# Designing a minibinder for a Knr4/Smi1-like domain-containing protein

The target is a Knr4/Smi1-like domain-containing protein.

Target sequence: MINELNTLIEKNINDGAEINIGQPVSFQTIEKAEILLGVRFPKSYILFLEKFGTIEIDGRSFAGLEPEQVNITGDVVSYTKYLRVDEGLPDQYIALDFQNGDYILCIDTSKFNDLQEAPLVLIDPVTKESSLVSGSFMDYLIDYLKG

Starting binder sequence: DEDDEEDEERLLAEMREMLRQMEEWLREFLEHVENDRERRRFERYYERFRYFLKAIDDAKNEDPERRRRRLFFYYWLMMRLYRRVKTSYERLRR

Computed backbone of the complex, before any changes:
């Protein structure tokens, strides 16, 4: 939940973390991103985009959106489209981070549950095999901040 | 064509200069950092820096169009890293 996330962010900053937060993104901009990628975004990722836009925690970035333009270099749309074209990433995935070239952290939009959430997976960029890492974007981010 | 190759060479030169500067900053930080969390942050920066060095070298083996797209994508990611490292360096100087 956003309140727990904010509490963890403050705790990490107090512990010496460098955290960089973007700007809130409108629902209309998020809808444009969904259309351009041809996928539906899960509920907690939408909430994250509406509240934060992007986040970087001690050098680790999770792809998001900027408030006024979509498909700009480095946003989740351009990042996902790049990986579809140049790394063969299947179309159901939203790409969040390419962990130093090892694995692609993705949301798997082919597996929505009844809570409008989709799981996070690590995708091997060569074999395209997936490994589940979290049931939702928010759960992953909360767990990441807990250490 | 030759215009595309010249633009790519300029991009690579800029990318190499950013990497050179970041390496100096990161080496200095890793030698003097005392805080464990700060050390881990700089280690992540250094790992990302090393990845960009490898990615640029690997791009030499791509076909020209794919190489240009890949280098442009890495340039953007490097600019973000460069800004983070520079900010950390300036904060250390006070």
């Amino acid at each position: 939940m956003i309140n727990e996330l904010n509490t963890l962010i403050e705790k990490n900053i107090n512990d010496g973390a460098e955290i960089n937060i973007g700007q809130p993104v409108s629902f209309q901009t998020i809808e444009k991103a969904e259309i351009l990628l041809g996928v539906r975004f899960p509920k907690s990722y939408i909430l994250f985009l509406e509240k934060f836009g992007t986040i970087e925690i001690d050098g680790r970035s999770f792809a998001g959106l900027e408030p006024e333009q979509v498909n700009i270099t480095g946003d989740v749309v351009s990042y996902t489209k790049y990986l579809r074209v140049d790394e063969g990433l299947p179309d159901q995935y939203i790409a969040l981070d390419f962990q130093n070239g090892d694995y692609i952290l993705c949301i798997d939009t082919s597996k929505f549950n009844d809570l409008q959430e989709a799981p996070l997976v690590l995708i091997d960029p060569v074999t395209k095999e997936s490994s589940l890492v979290s049931g939702s974007f928010m759960d992953y981010l909360i767990d990441y901040l807990k250490g | 064509d030759e215009d595309d190759e010249e633009d790519e060479e300029r991009l690579l030169a800029e990318m190499r200069e950013m990497l050179r500067q970041m390496e100096e900053w990161l080496r200095e930080f890793l030698e003097h950092v005392e805080n464990d969390r700060e050390r881990r942050r700089f280690e992540r920066y250094y790992e990302r820096f090393r990845y960009f060095l490898k990615a640029i070298d690997d791009a030499k083996n791509e076909d020209p169009e794919r190489r240009r797209r890949r280098l442009f994508f890495y340039y953007w990611l490097m600019m973000r890293l460069y800004r983070r490292v520079k900010t950390s360096y300036e904060r250390l100087r006070r």

All structures and binding effects described here are computed predictions; none has been measured in a laboratory.

## 1. R37K and R80Q

If R37K and R80Q are introduced into the binder, predicted binding weakens. Binder R37, on helix 2, hydrogen-bonds to target N12 and forms a salt bridge with target D58, while binder R80, on helix 3, hydrogen-bonds to target S61. The candidate cannot be placed reliably, so its contacts are unknown. Lysine keeps the charge but may not span both partners as arginine does. The starting design stays.

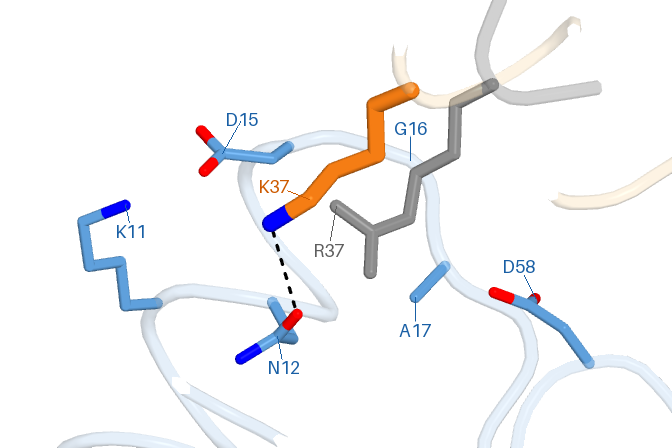
R37K beside target N12, G16, A17 and D58, with the old side chain gray, the new one orange and target residues blue. These views use one predicted model apiece and draw its polar contacts as dashes; the description keeps to bonds found in a majority of the models.

## 2. R37F, R69I and R70H

For R37F, R69I and R70H, the prediction is that binding worsens greatly. These binder arginines pair with target D58, D86 and E87, respectively. No dependable arrangement emerges for the candidate, plausibly because largely uncharged replacements cannot satisfy those acids. The substitutions are dropped.

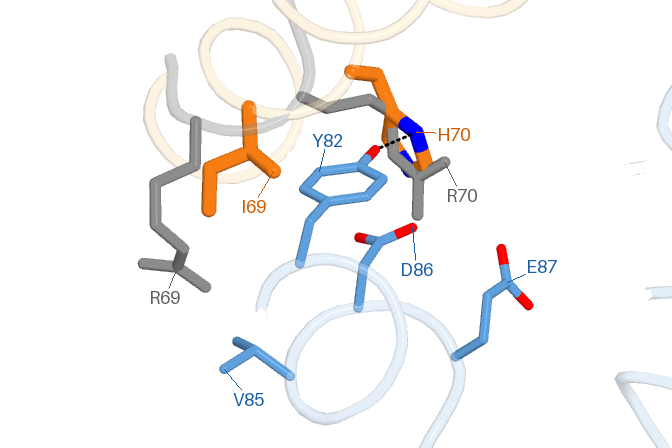
R69I and R70H near target Y82, V85, D86 and E87.

## 3. R48M, R80K and R84P

According to the structural model, combining R48M, R80K and R84P sharply decreases binding. Binder R48 and R84 form salt bridges with target D97 and E56, and binder R80 bonds to target S61. The new contacts are unresolved. Lost charge may contribute, as may proline's tendency to disrupt a helix. The starting design remains the best design so far.

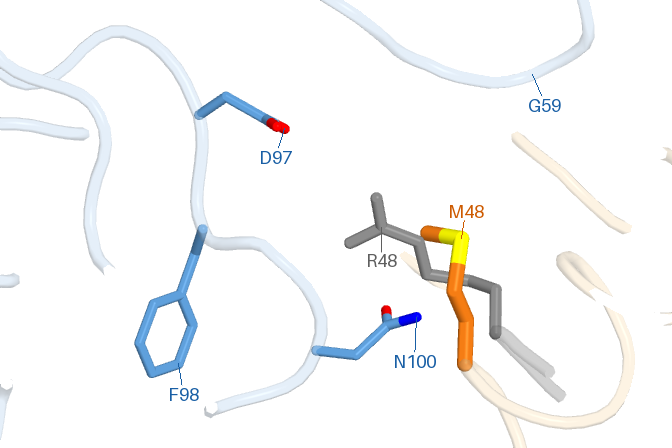
R48M near target G59, D97, F98 and N100.

## 4. D4Q, Y51H and A55K

If D4Q, Y51H and A55K are introduced, predicted binding improves. Binder Y51 rests against target N100 and G101, whereas H51 hydrogen-bonds to the target's N100 backbone and to D102. Binder K55 adds a salt bridge to target D102 where alanine had no lasting contact. Binder position 4, on helix 1, makes no stable contact either way.

Polar partners for an acidic loop are a plausible benefit, although no substitution is isolated. All three are carried forward.

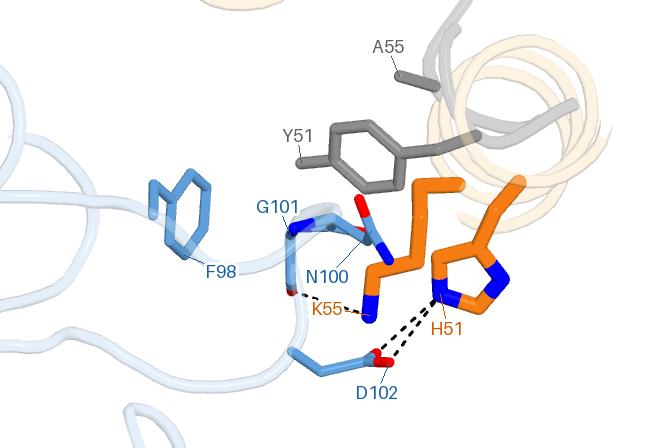
Y51H and A55K beside target F98, N100, G101 and D102.

## 5. Y45T, F73L and Y74M

With Y45T, F73L and Y74M, computed binding becomes much worse. Binder Y45 lies against target D58 and G59, binder F73 against target Y79, Y82 and F98, and binder Y74 against target F98. The candidate's placement is uncertain, but its side chains may cover these surfaces less well than broad rings do. Candidate 4 stays.

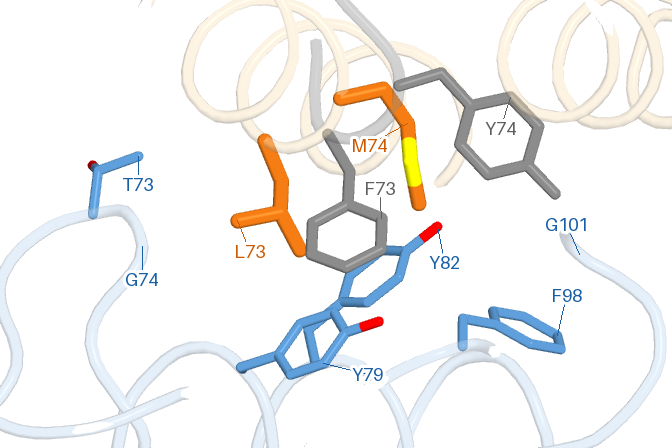
F73L and Y74M near target Y79, Y82 and F98.

## 6. F52L and R70S

In the structural model, F52L with R70S leaves binding about the same. Binder L52 loses phenylalanine's contact with target N100, and binder S70 exchanges a salt bridge to target E87 for a hydrogen bond to target Y82. The binder also shifts, with its R44 bonding to the backbone of target D58. Gains may offset losses, and neither substitution is kept.

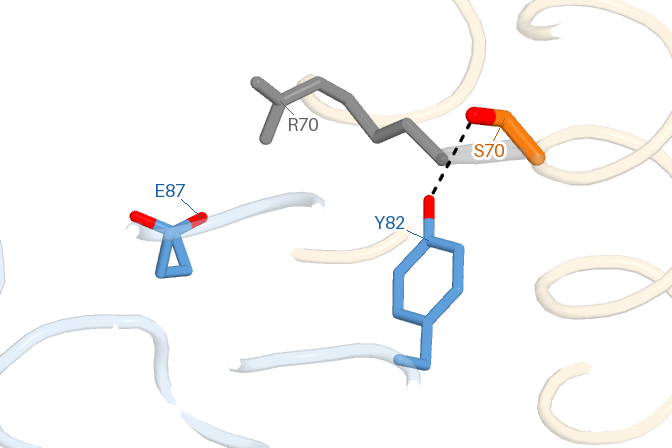
R70S beside target Y82 and E87.

## 7. F73M and W76T

If the binder receives F73M and W76T, binding is expected to weaken greatly. Binder F73 meets the target's aromatic patch of Y79, Y82 and F98, while binder W76 covers target T73 and G74. No trustworthy complex is obtained. Flexible methionine and small threonine may offer too little surface in place of the rings. Both are discarded.

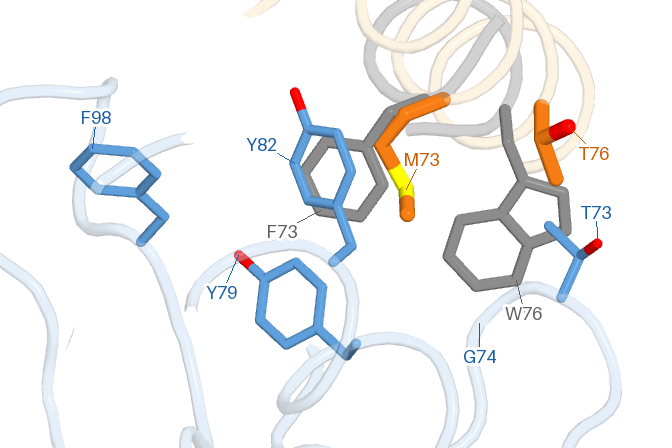
F73M and W76T near target T73, G74, Y79, Y82 and F98.

## 8. R66E and R84A

The predicted consequence of R66E and R84A is much weaker binding. Binder R66 hydrogen-bonds to the backbone of target D86, and binder R84 pairs with target E56. Although the new geometry is unknown, glutamate could repel target D86, and alanine cannot form a salt bridge. Candidate 4 remains the best design so far.

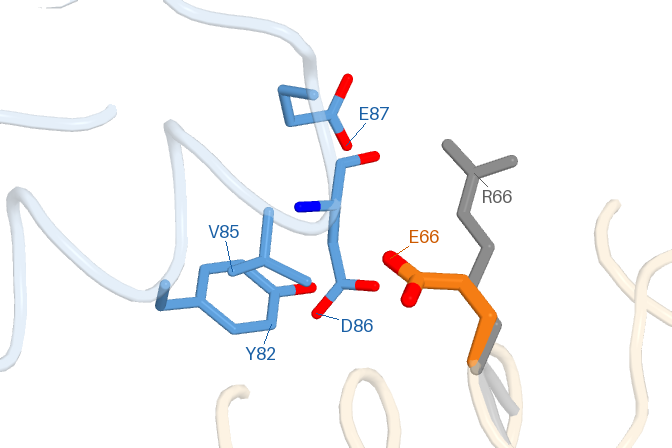
R66E, laid onto the earlier design's pose, near target Y82, V85, D86 and E87.

## 9. R41L and F73L

According to the model, R41L with F73L greatly decreases binding. Binder R41 bonds to the backbone of target G16 and pairs with target D58, while binder F73 sits on the aromatic patch. The model cannot settle on a placement. Leucine supplies neither a charge nor a ring, so either substitution could be responsible. Neither is retained.

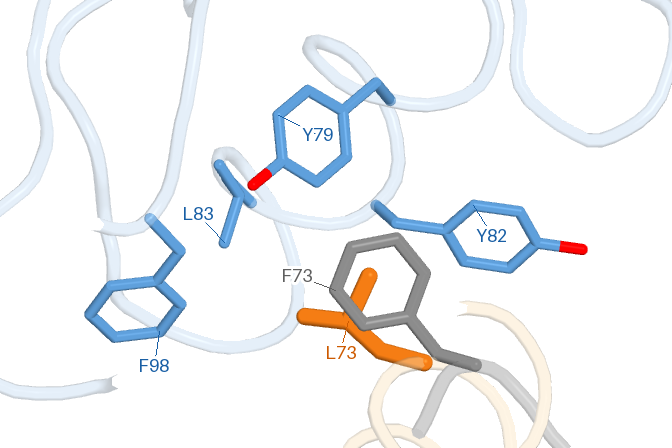
F73L near target Y79, Y82, L83 and F98.

## 10. Y45F, R66E and Y74R

If Y45F, R66E and Y74R are introduced, predicted binding falls steeply. Binder Y45 and R66 hydrogen-bond to the target backbone at G59 and D86, and binder Y74 touches target F98. The replacements' contacts cannot be read reliably. R66E again accompanies a large loss, but removing a hydroxyl or putting a charge beside target F98 could also matter. Candidate 4 stays.

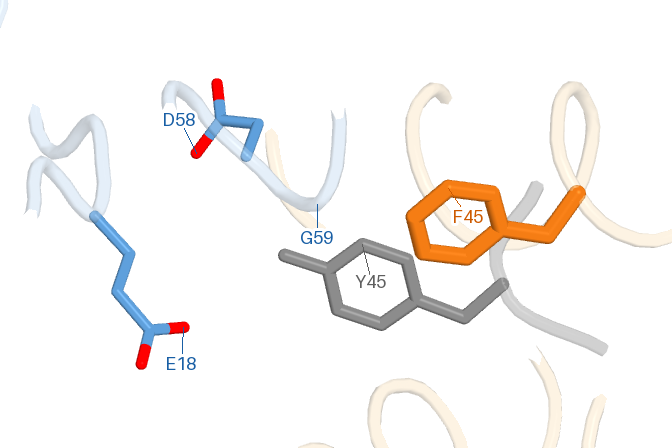
Y45F beside target E18, D58 and G59.

## 11. E38S, R44N and F52S

For E38S, R44N and F52S, the prediction is that binding holds. Binder R44 only grazes target D58, whereas N44 hydrogen-bonds to its backbone and rests against target G59. The serines give up a faint contact with target G16 and packing against target N100, and binder R41 and Y45 lose hydrogen bonds to the target backbone. These effects may cancel, and the candidate is not adopted.

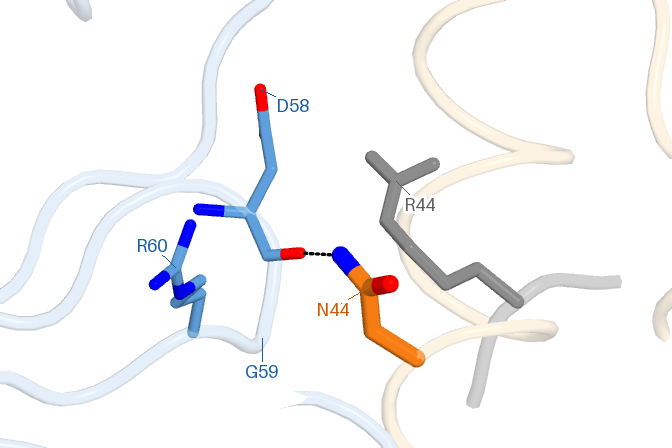
R44N beside target D58, G59 and R60.

## 12. H51L, R66K and L81Q

In the model, combining H51L, R66K and L81Q leaves binding essentially unaffected. Binder L51 still touches target N100 but loses histidine's hydrogen bonds, suggesting that these are dispensable here. Binder K66 preserves both the positive charge and the bond to the backbone of target D86. Binder position 81 only brushes the target before and after. Candidate 4 is retained.

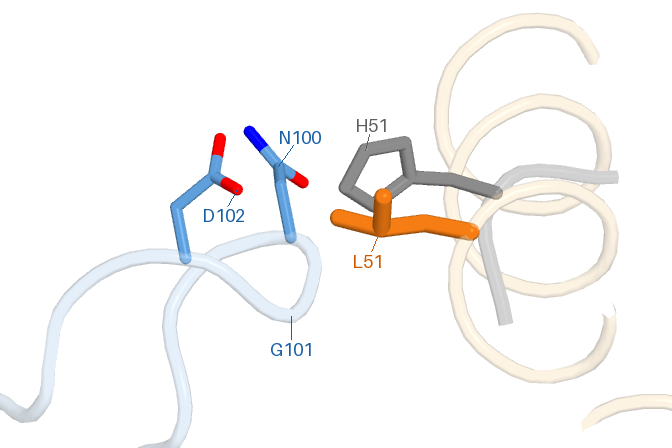
H51L beside target N100, G101 and D102.

## 13. R41A and Y74L

If R41A and Y74L are made together, binding is predicted to weaken greatly. Alanine cannot reproduce binder R41's polar contacts with target G16 and D58, and leucine may fit target F98 less well than binder Y74 does. Without a reliable complex, both explanations remain inferences. The pair is dropped.

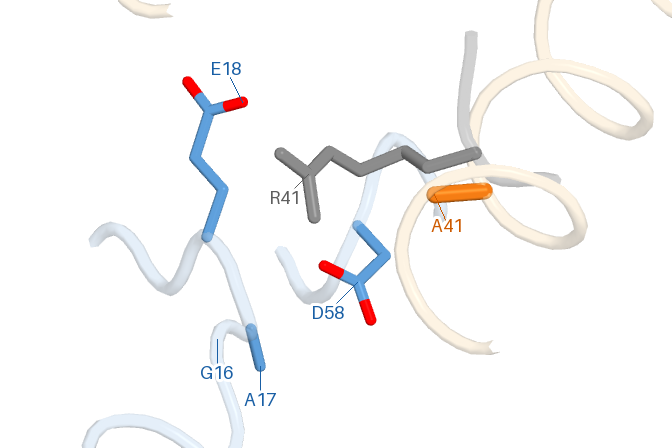
R41A near target G16, A17, E18 and D58.

## 14. R44N and L53A

With R44N and L53A, computed binding improves. Binder N44 again replaces a glancing contact with a hydrogen bond to the backbone of target D58 and packing against target G59. Binder position 53 has no lasting target contact before or after, but the binder shifts, and its E47 now meets target N100.

The short amide seems to suit this loop, yet it brings no net gain in candidate 11, so the credit cannot go to R44N alone. Both substitutions join the best design so far.

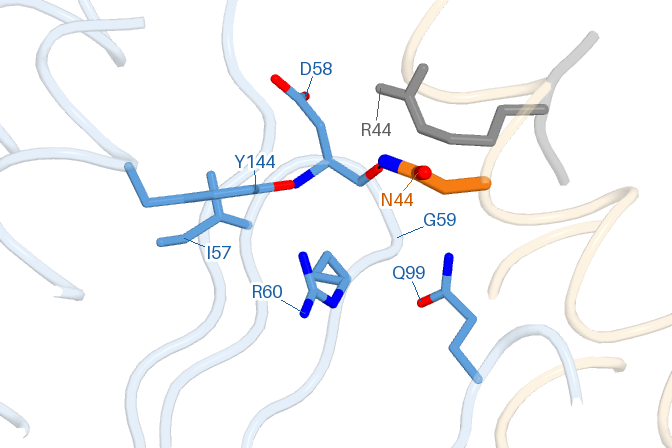
R44N near target D58, G59, R60 and Y144.

## 15. R37Q and F73L

According to the model, R37Q with F73L sharply decreases binding. Binder R37 links target N12 and D58, and binder F73 now lies against target T73, Y79 and Y82. The candidate's position is unresolved. Glutamine lacks the charge for a salt bridge and leucine lacks an aromatic face, so both may contribute. Candidate 14 stays.

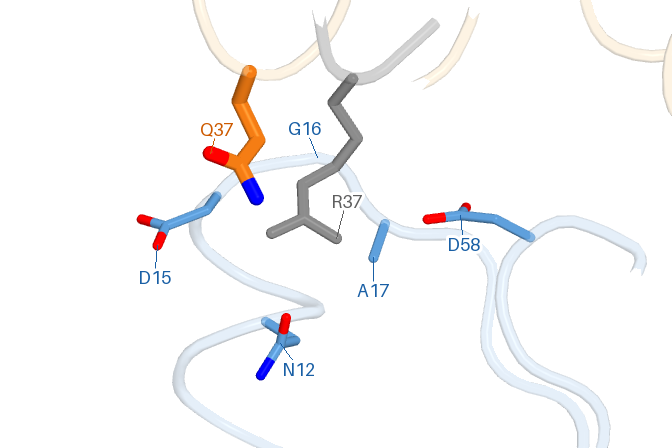
R37Q near target N12, G16, A17 and D58.

## 16. E47A

If E47A alone is introduced, predicted binding improves. Binder E47 leans on target N100, whereas A47 just skims target F98. Neighboring binder R48 gains a hydrogen bond to target S61, despite approaching the like charge of target R60, and binder R41 regains its bond to the backbone of target G16. Binder H51 loses some hydrogen bonding.

Removing a carboxylate near an acidic surface may help, or alanine may give binder R48 room to settle. E47A is carried forward.

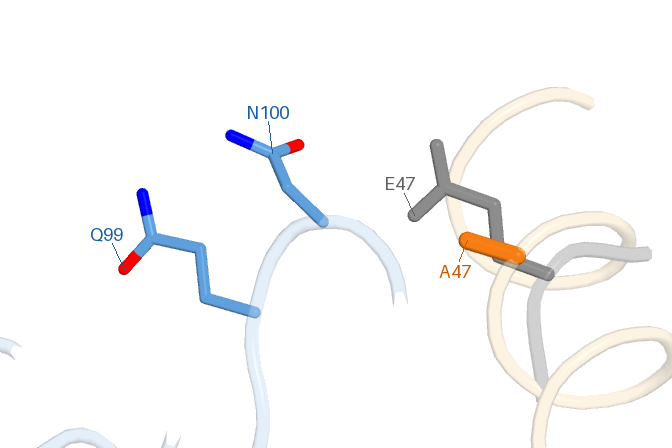
E47A beside target Q99 and N100.

## 17. R41M, R80E and R91T

The predicted consequence of R41M, R80E and R91T is weaker binding. Binder M41 still lies against target E18 and D58 but loses arginine's salt bridges to them and its bond to target G16. Binder T91 gives up a salt bridge to target E18, while binder position 80 has no stable contact in either form. Packing alone seems insufficient at these acids, although binder R48 also trades target D97 for E56. Candidate 16 stays.

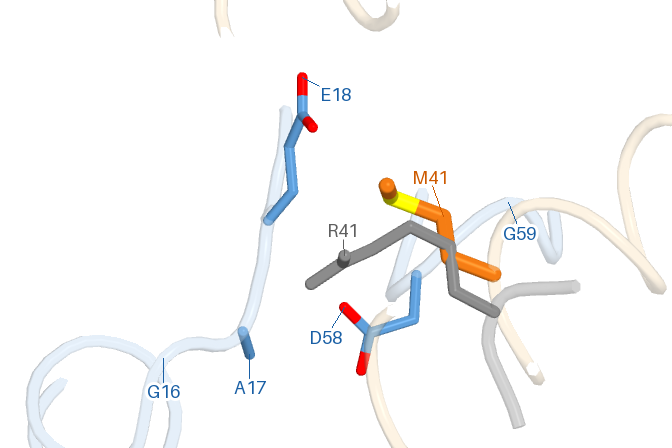
R41M near target G16, E18 and D58.

## 18. R48I

According to the structural model, R48I decreases binding. Binder R48 hydrogen-bonds to target G59 and S61, pairs with target D97 and rests against target F98. Binder I48 scarcely reaches target G59. Arginine's length and polar tip apparently outweigh any repulsion from target R60. The substitution is not kept.

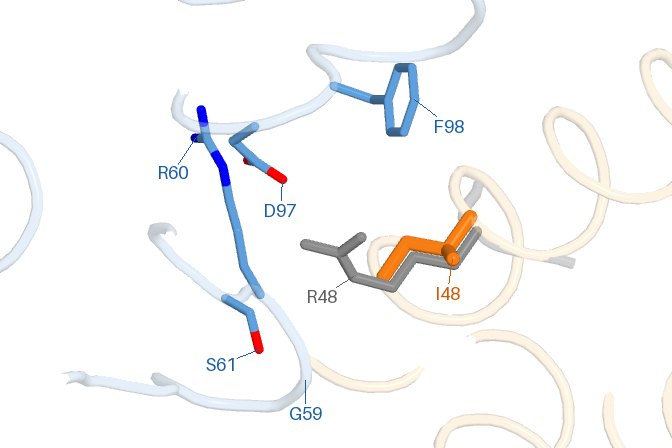
R48I near target G59, R60, S61, D97 and F98.

## What this target wants from a binder

The overall best is candidate 16, which carries D4Q, R44N, E47A, Y51H, L53A and A55K and is predicted to bind far better than the starting design.

Final binder sequence: DEDQEEDEERLLAEMREMLRQMEEWLREFLEHVENDRERRRFENYYARFRHFAKKIDDAKNEDPERRRRRLFFYYWLMMRLYRRVKTSYERLRR

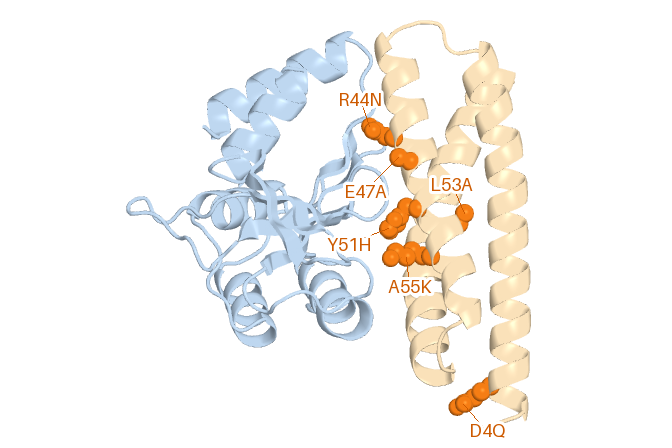
The whole final complex, with the target pale blue, the binder pale orange and side chains that differ from the start as orange spheres.

The predictions favor long, positive side chains facing the target's acids. On helix 2, binder R37 and R41 engage target D58, and binder R48 engages target D97. On helix 3, binder R66, R69 and R70 meet target D86 and E87, while binder R84 and R91 reach target E56 and E18. Among these, only R48 is tested alone, and candidates containing R66K or R70S hold their predicted binding.

They also favor aromatic rings at binder positions 45, 73, 74 and 76, covering target G59, T73, Y79 and Y82, although this evidence comes from combined substitutions. Alanine is preferred to glutamate at binder position 47. Binder N44, H51 and K55 arrive in favorable combinations and end up engaging the target's D58 backbone, D102 and E87, respectively.

The predictions argue against neutralizing binder R37, R41 or R48, removing the aromatic rings and, more tentatively, placing glutamate beside target D86 or proline within helix 3.